The surface this binder covers is a patch of strand and loop with two characters. One part is basic, with arginine and lysine side chains standing among polar neighbors. The other is greasier, built around an exposed tryptophan, with a tyrosine, a leucine, a valine and a proline nearby. The target is a YokE-like PH domain-containing protein from Kocuria, and the binder is a 64-residue minibinder made of three helices.

Everything here is computed, not measured: a model predicts the structures, and the rankings rest on how it rates each interface.

Target sequence: MSDDPHAREQALYGLLARDHYNLHDMGEQPDLYPALKRLAIVLGDQQPEYIWATVTSNEWTAEAGVLHVLVGNAMLSTGYGRSGSREIHVEPLNLVDFDLDVRATERTSRVPGGVHKVTVTLNRDNGRDAMTIKAQTLQDDESVQALLALVRSLADRLS

Starting design: DMSKEEVIDKVDDIAEAIDDGKDAKEEFEELAEELKEARGVDVEYDPEKTGFENKKEIMDALFS

In the starting design, the binder's helix 1 does most of the work. Its acids face the target's basic residues: E5 pairs with K134, D9 and D12 with K117, and D13 and E16 with R103. At one end of that helix, K4 and V7 rest against the target's W60, and I8 against Y21. Helix 2 adds R39, also on W60. Helix 3 brings F52 to T137, M59 to L138, and L62 and F63 to W60. Each candidate below changes the current lead, and a mutation is kept only if the candidate ranks better.

## Trial 1: E5→D/I8→L

Both positions are on helix 1. What happens when the acid at 5 becomes shorter and the isoleucine at 8 becomes a leucine?

Prediction: the candidate ranks better, and both mutations are carried forward. D5 keeps the salt bridge to the target's K134 and adds a hydrogen bond to Y21, while L8 still rests on Y21. Nearby, the binder's E16 gains a hydrogen bond to H116. A likely reason is that the changes preserve both the charge and the greasy contact, but the two mutations can't be separated.

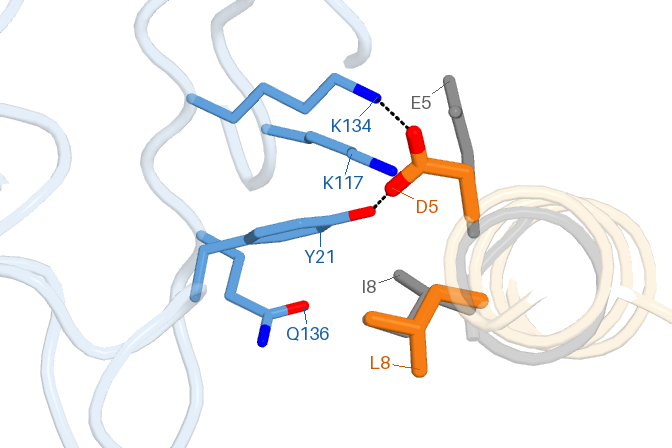
Close-up of E5→D/I8→L, with the old side chains gray, the new ones orange and target residues Y21, K117, K134 and Q136 blue. Here and below, any dashes link polar atoms that lie close in one sampled model; a bond that most other predictions lack is treated as absent in the text.

## Trial 2: D12→Q

Position 12 lies further along helix 1, among several other acids. Does swapping its aspartate for a neutral glutamine help or hurt?

Prediction: this mutation is favored by the calculation and joins the current lead. D12 had a salt bridge to the target's K117 and touched H116; Q12 gives up the bridge and lies against R103 and H116. The binder's D5 now pairs with K117 as well. One inference is that removing a negative charge eases repulsion among the neighboring binder acids D9, D13 and E16.

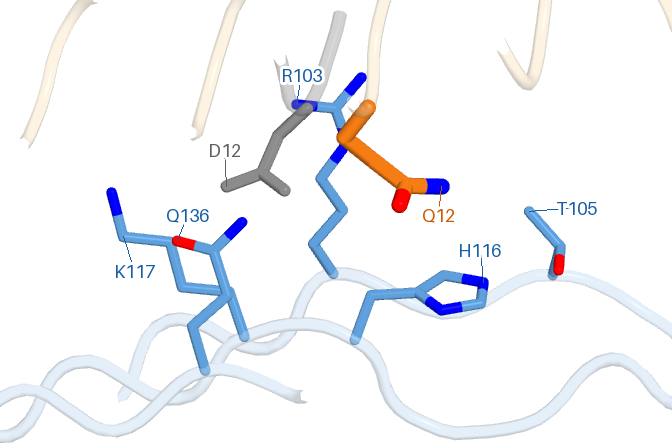
Close-up of D12→Q beside target residues R103, H116, K117 and Q136.

## Trial 3: D20→N/F52→Y

D20 is near the end of helix 1 and F52 is on helix 3. What do a lost charge at one and an added hydroxyl at the other do together?

Prediction: the candidate ranks worse, so the current lead stays as it is. Position 20 has no steady target contact before or after. Y52 rests on the target's V111 and P112, just as F52 did. The binder's Q12 loses its contact with R103, though E16 and K55 each gain a hydrogen bond. These contacts don't clearly explain the drop.

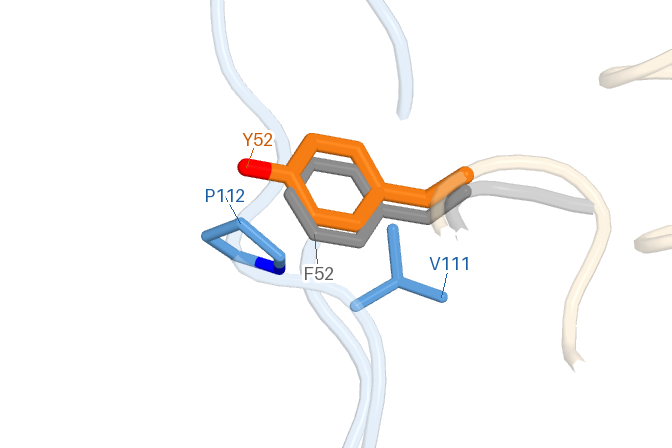
Close-up of F52→Y beside target residues V111 and P112.

## Trial 4: K4→Q/F52→V

Here a helix 1 lysine becomes a neutral glutamine, and the helix 3 phenylalanine becomes a much smaller valine. Can the interface absorb both?

Prediction: the pair is predicted to diminish binding by a large margin, and neither mutation is kept. K4's side chain had hydrogen bonds to the backbone of the target's Y21 and E59; Q4's keeps only the one to E59. V52 has no steady contact where F52 had lain against V111 and P112. Valine is probably too small to fill that space, but the loss can't be assigned to one mutation.

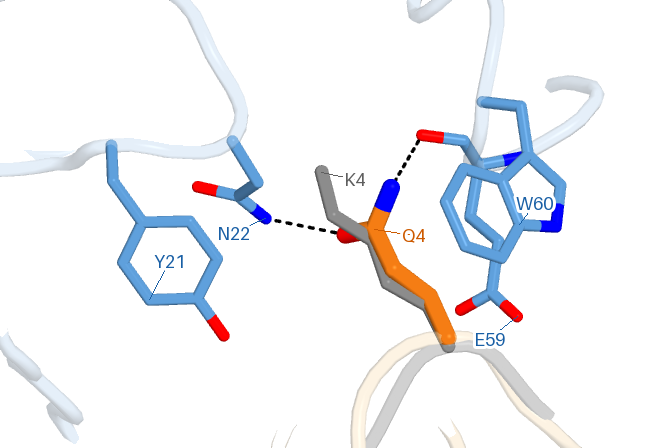
Close-up of K4→Q beside target residues Y21, N22, E59 and W60.

## Trial 5: D1→S/F52→Y

Tyrosine returns at position 52, this time with a serine replacing the aspartate in the loop at the binder's start. Does the new partner matter?

Prediction: the candidate is predicted to bind more tightly, and both mutations enter the current lead. Position 1 has no steady target contact with either residue, and Y52 holds the same place on V111 and P112 as F52. The contacts therefore don't explain the gain. Since F52→Y ranked worse beside D20→N, its own effect remains open.

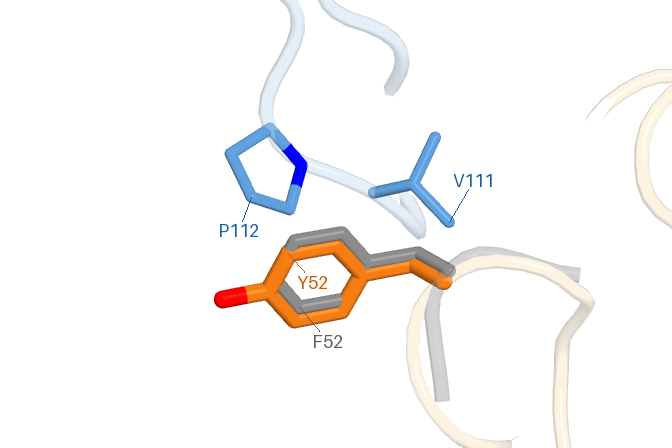
Close-up of F52→Y, from the candidate that also carries D1→S, beside target residues V111 and P112.

## Trial 6: L8→Y/E16→Q

Both mutations fall on helix 1: a leucine becomes a larger aromatic, and an acid becomes its neutral counterpart. How does the candidate fare?

Prediction: it ranks far worse, and the current lead is unchanged. Y8 still touches the target's Y21 and L138, but the backbone hydrogen bond from position 8 to Q136 is gone. E16 had a salt bridge to R103 and lay against T105; Q16 has only a slight contact with T105. Losing a charge opposite an arginine is a plausible cause, though L8→Y may contribute.

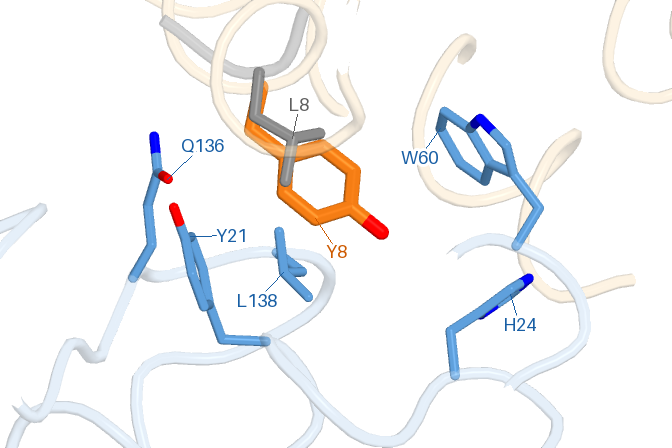
Close-up of L8→Y beside target residues Y21, W60, Q136 and L138.

## Trial 7: Q12→D/R39→H

What if position 12 goes back to aspartate while the helix 2 arginine at 39 becomes histidine?

Prediction: binding is predicted to be far weaker, and the lead stands. D12 regains a salt bridge to the target's K117 but loses Q12's contacts with R103 and H116. H39 still rests on W60, as R39 did. The whole binder shifts on the target, and D5 loses its own bridge to K117. The regained bridge may simply replace another one, but with two mutations and a shift, the cause is uncertain.

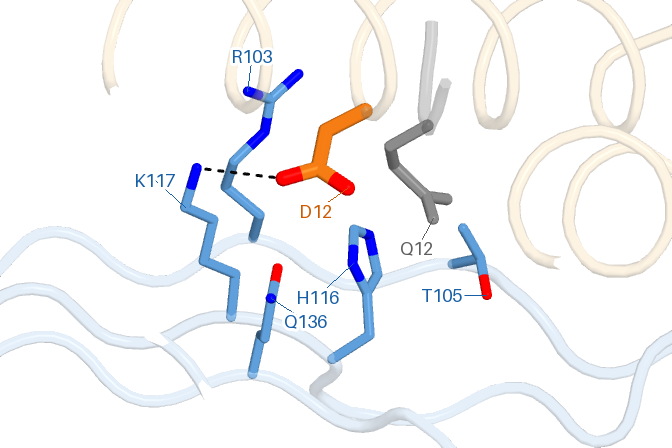
Close-up of Q12→D beside target residues R103, H116, K117 and Q136.

## Trial 8: L62→D

L62 sits on helix 3, facing the target's tryptophan. What does an acid do in its place?

Prediction: this single mutation is strongly disfavored by the calculation and is dropped. L62 rested on the target's W60, while D62 makes only slight contact with W60 and H24. The binder's R39 gains a hydrogen bond to the backbone of W60, but F63 loses its contact with Q139. The likely reason is that a small charged group is a poor match for a broad aromatic surface.

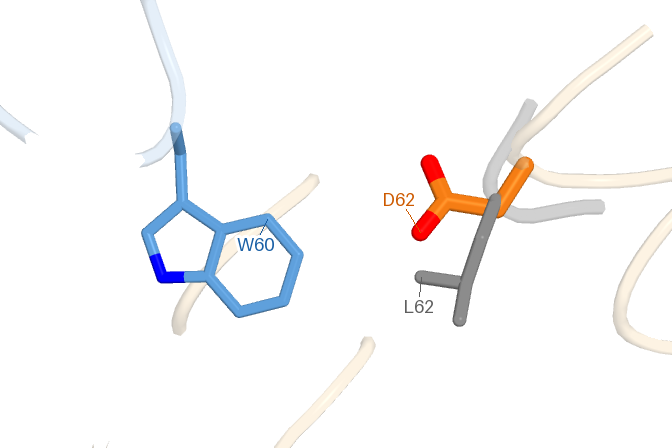
Close-up of L62→D beside target residue W60.

## Trial 9: V7→Y/Q12→E

On helix 1, a small greasy residue becomes a large aromatic one, and the glutamine at 12 gains a negative charge. Better or worse?

Prediction: far worse, so neither mutation is kept. Y7 still lies on the target's W60, but the binder's R39 no longer does. E12 touches R103 and gains a hydrogen bond to Q136, yet loses H116. L8 also loses L138, and E16 loses T105. The bulk of Y7 may be what crowds R39 out, but the two mutations aren't separated.

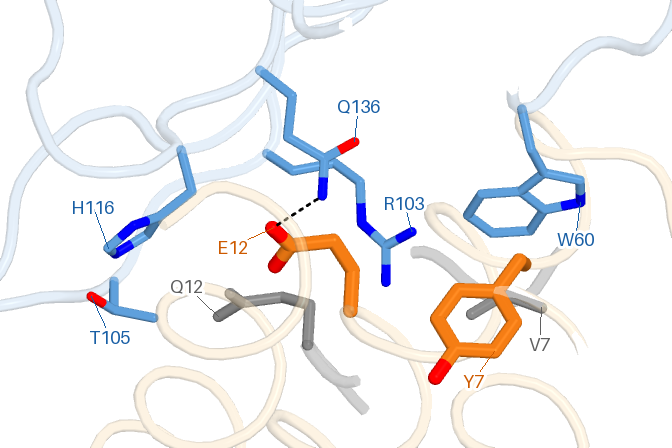
Close-up of V7→Y/Q12→E beside target residues W60, R103, H116 and Q136.

## Trial 10: D9→E/M59→V

Can the acid at position 9 on helix 1 grow longer while the methionine at 59 on helix 3 shrinks to valine?

Prediction: the candidate ranks far worse, and the lead remains. The listed contacts look healthy at first: E9 keeps the salt bridge to the target's K117 and adds one to R103, and V59 still rests on L138. Elsewhere, though, the binder's Q12 loses R103, T50 loses V111 and F63 loses Q139. The size of the fall isn't really explained by these changes.

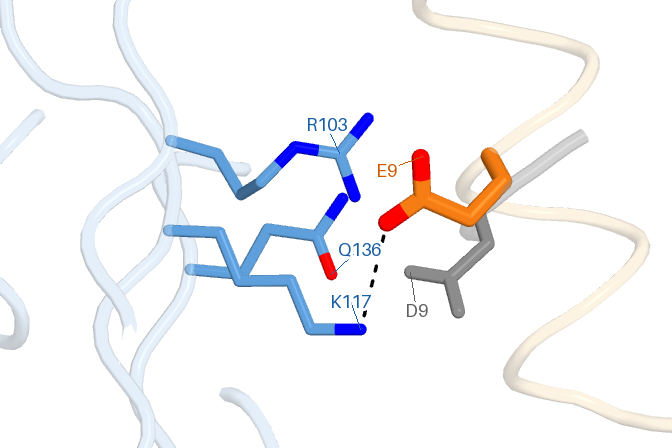
Close-up of D9→E beside target residues R103, K117 and Q136.

## Trial 11: K4→R/D5→E

Two neighbors on helix 1 change while keeping their charges: lysine to arginine, and aspartate back to the glutamate of the starting design. What follows?

Prediction: the pair is predicted to boost binding, and both mutations are carried forward. R4 loses the side-chain hydrogen bonds K4 had, but lies against the target's Y21, E59 and W60, with its backbone still bonded to E59. E5 keeps salt bridges to K117 and K134 while losing D5's hydrogen bond to Y21. Arginine's broad, flat charged end may suit the aromatic neighbors, though the credit is shared.

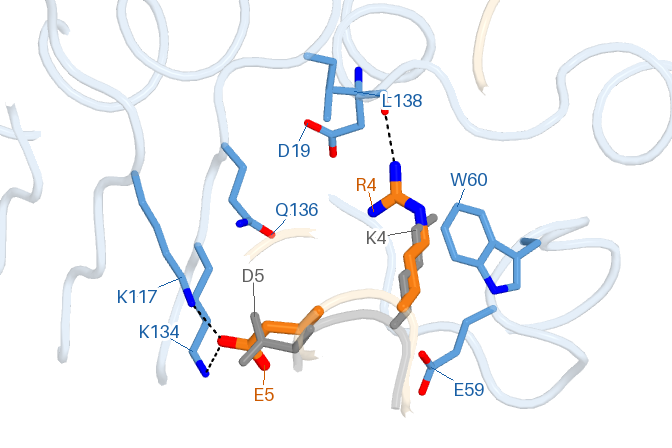
Close-up of K4→R/D5→E beside target residues E59, W60, K117 and K134.

## Trial 12: R4→Q/D13→E

Now glutamine is tried at position 4 again, alongside a longer acid at 13, also on helix 1. Does the lead tolerate them?

Prediction: no; the candidate is predicted to bind far more weakly, and the lead is kept. Q4 still reaches the target's E59 and W60 but loses Y21. E13 has no steady contact, whereas D13 had a salt bridge to R103, and the binder's E16 loses its bridge to R103 too. Weaker charge pairing around R103 fits the result, but R4→Q can't be ruled out as a cause.

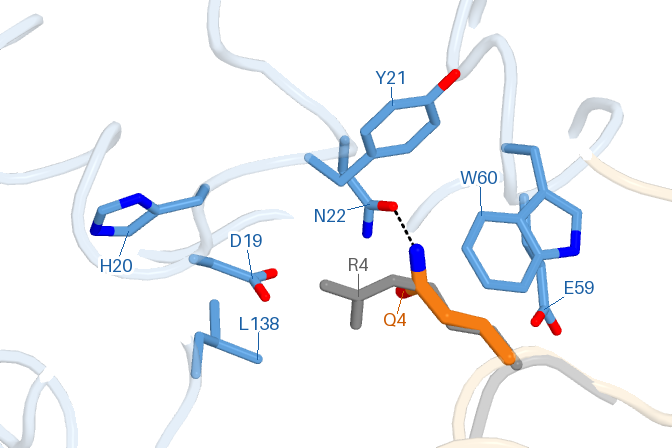
Close-up of R4→Q beside target residues Y21, E59 and W60.

## Trial 13: D9→K/L62→Y

What if the helix 1 acid at 9 becomes a base, while the helix 3 leucine at 62 becomes tyrosine?

Prediction: the candidate ranks far worse and is set aside. The model doesn't settle on a reliable placement, so no new contacts can be described. In the lead, D9 has a salt bridge to the target's K117 and a hydrogen bond to Q136, and L62 rests on W60. Lysine facing lysine would bring repulsion, a likely part of the problem, but L62→Y is untested alone.

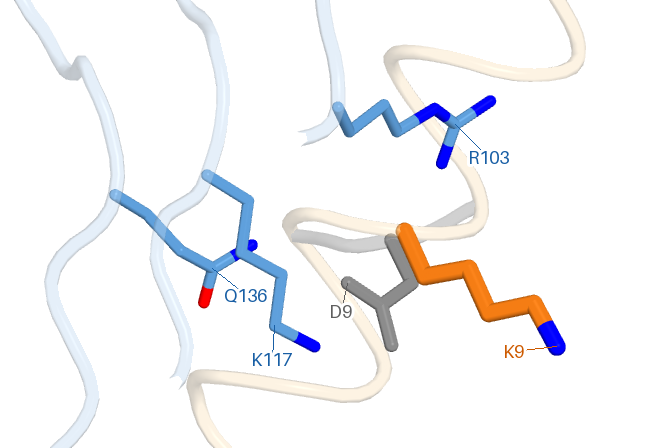
Close-up of D9→K, laid onto the earlier design's pose, beside target residues R103, K117 and Q136.

## Trial 14: E16→Q

This candidate carries E16→Q by itself. How much does the charge at this helix 1 position matter?

Prediction: a great deal, since the mutation alone ranks far worse. The lead keeps E16. Its salt bridge to the target's R103 disappears, and Q16 only grazes T105. The binder's D13 also loses its bridge to R103, and Q12 its contact there. Glutamine is close to glutamate in size but lacks its charge, so the lost charge is the probable reason.

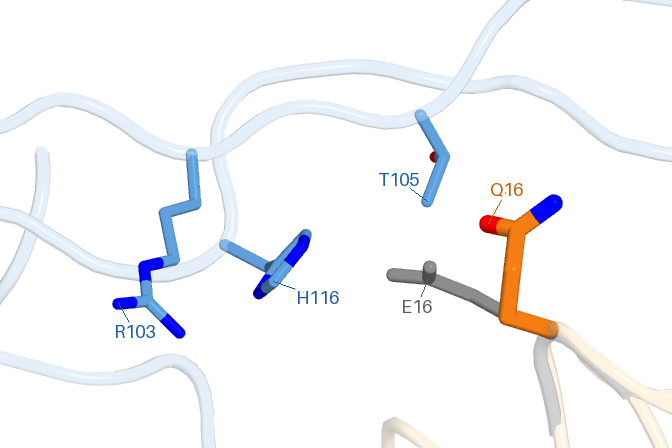
Close-up of E16→Q beside target residues R103, T105 and H116.

## Trial 15: Q12→H/E16→F

Two helix 1 positions turn aromatic here, histidine at 12 and phenylalanine at 16. Can rings replace the polar and charged groups?

Prediction: the pair is heavily disfavored by the calculation, and the lead is unchanged. The model again gives no dependable placement. What is at stake is clear from the lead: Q12 lies against the target's R103 and H116, and E16 pairs with R103. Phenylalanine can't supply the negative charge that E16 offers, which probably contributes; the effect of Q12→H is unknown.

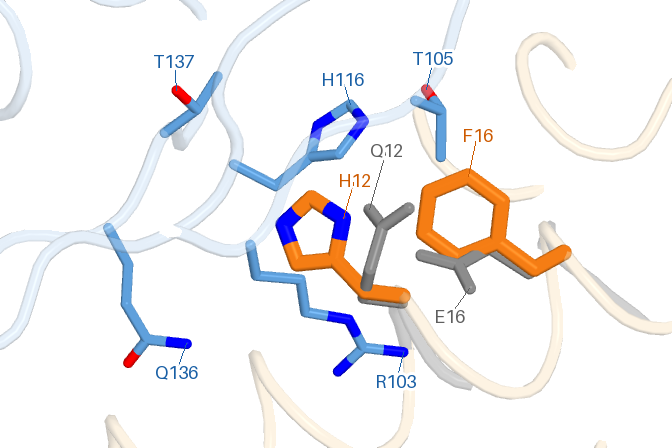
Close-up of Q12→H/E16→F, laid onto the earlier design's pose, beside target residues R103, T105, H116 and Q136.

## Trial 16: E5→P/Q12→L

Still on helix 1, the acid at 5 becomes proline and the glutamine at 12 becomes a greasy leucine. Does extra greasy contact pay?

Prediction: binding is predicted to drop sharply, and neither mutation is kept. L12 touches more of the target than Q12 did, adding K117 and Q136 to R103 and H116. But P5 loses both salt bridges, to K117 and K134, and rests on Y21 and N22 instead. The binder shifts, and R4 loses E59. Proline's lack of charge is a likely factor, though not an isolated one.

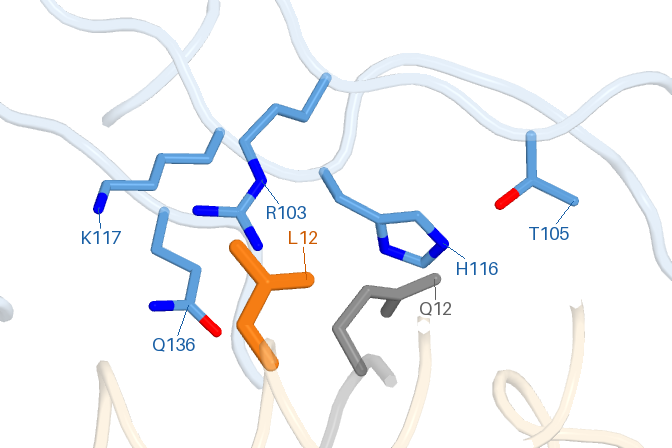
Close-up of Q12→L beside target residues R103, H116, K117 and Q136.

## Trial 17: D9→L/A38→N

Position 9 turns greasy, and on helix 2 the small alanine at 38 becomes a polar asparagine. What is the result?

Prediction: the candidate ranks far worse, and the lead stays. No trustworthy placement emerges for it. In the lead, D9 pairs with the target's K117 and hydrogen-bonds to Q136, while A38 has only marginal contact with W60. Leucine can't form that salt bridge, which may explain much of the loss, but A38→N is never tested alone.

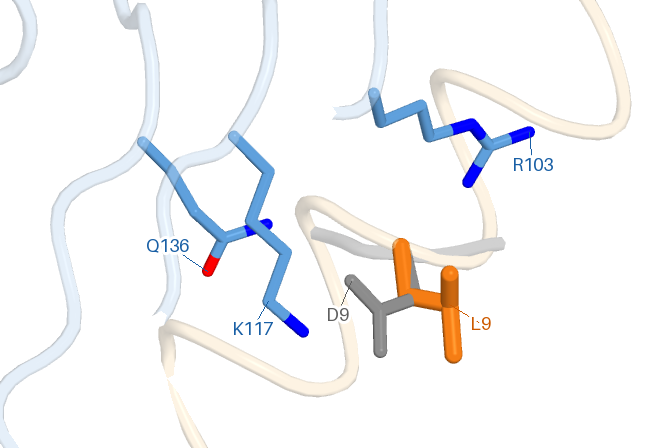
Close-up of D9→L, laid onto the earlier design's pose, beside target residues R103, K117 and Q136.

## The best design

The overall best is the candidate from trial 11, which ranks far better than the starting design. It differs from the start by D1→S, K4→R, I8→L, D12→Q and F52→Y; position 5 is glutamate again.

Best design: SMSREEVLDKVQDIAEAIDDGKDAKEEFEELAEELKEARGVDVEYDPEKTGYENKKEIMDALFS

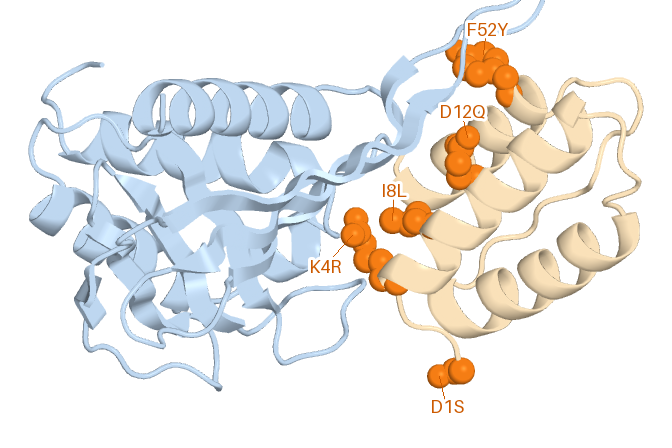
The whole complex, with the target pale blue, the binder pale orange and the side chains that differ from the start shown as orange spheres.

## What this target wants from a binder

The predictions favor a row of acids on helix 1 facing the target's basic patch. The firmest evidence is at position 16, where glutamate pairs with R103 and losing only its charge is costly. Position 9 keeps aspartate against K117: glutamate, lysine and leucine all rank far worse, though each comes with a second mutation. Position 13 looks similar, on thinner evidence. Position 5 accepts either acid, facing K117 and K134.

More negative charge isn't always better. At position 12, glutamine beats aspartate in a clean comparison, and candidates with aspartate, glutamate, histidine or leucine there all fall, each with a partner mutation.

Around W60, the predictions favor greasy or broad side chains. Leucine at 62 is well supported against aspartate. Arginine at 4 appears in the best design, and both candidates with glutamine there rank far worse, but never with that mutation alone. Valine at 7 and arginine at 39 are best left in place until tested singly.

Near V111 and P112, an aromatic at 52 keeps contact where valine doesn't; whether tyrosine truly beats phenylalanine is unsettled. What to avoid, then, is neutralizing the acids opposite R103 and K117, placing a charge such as aspartate at 62 against W60, and trusting a longer list of contacts to mean stronger predicted binding.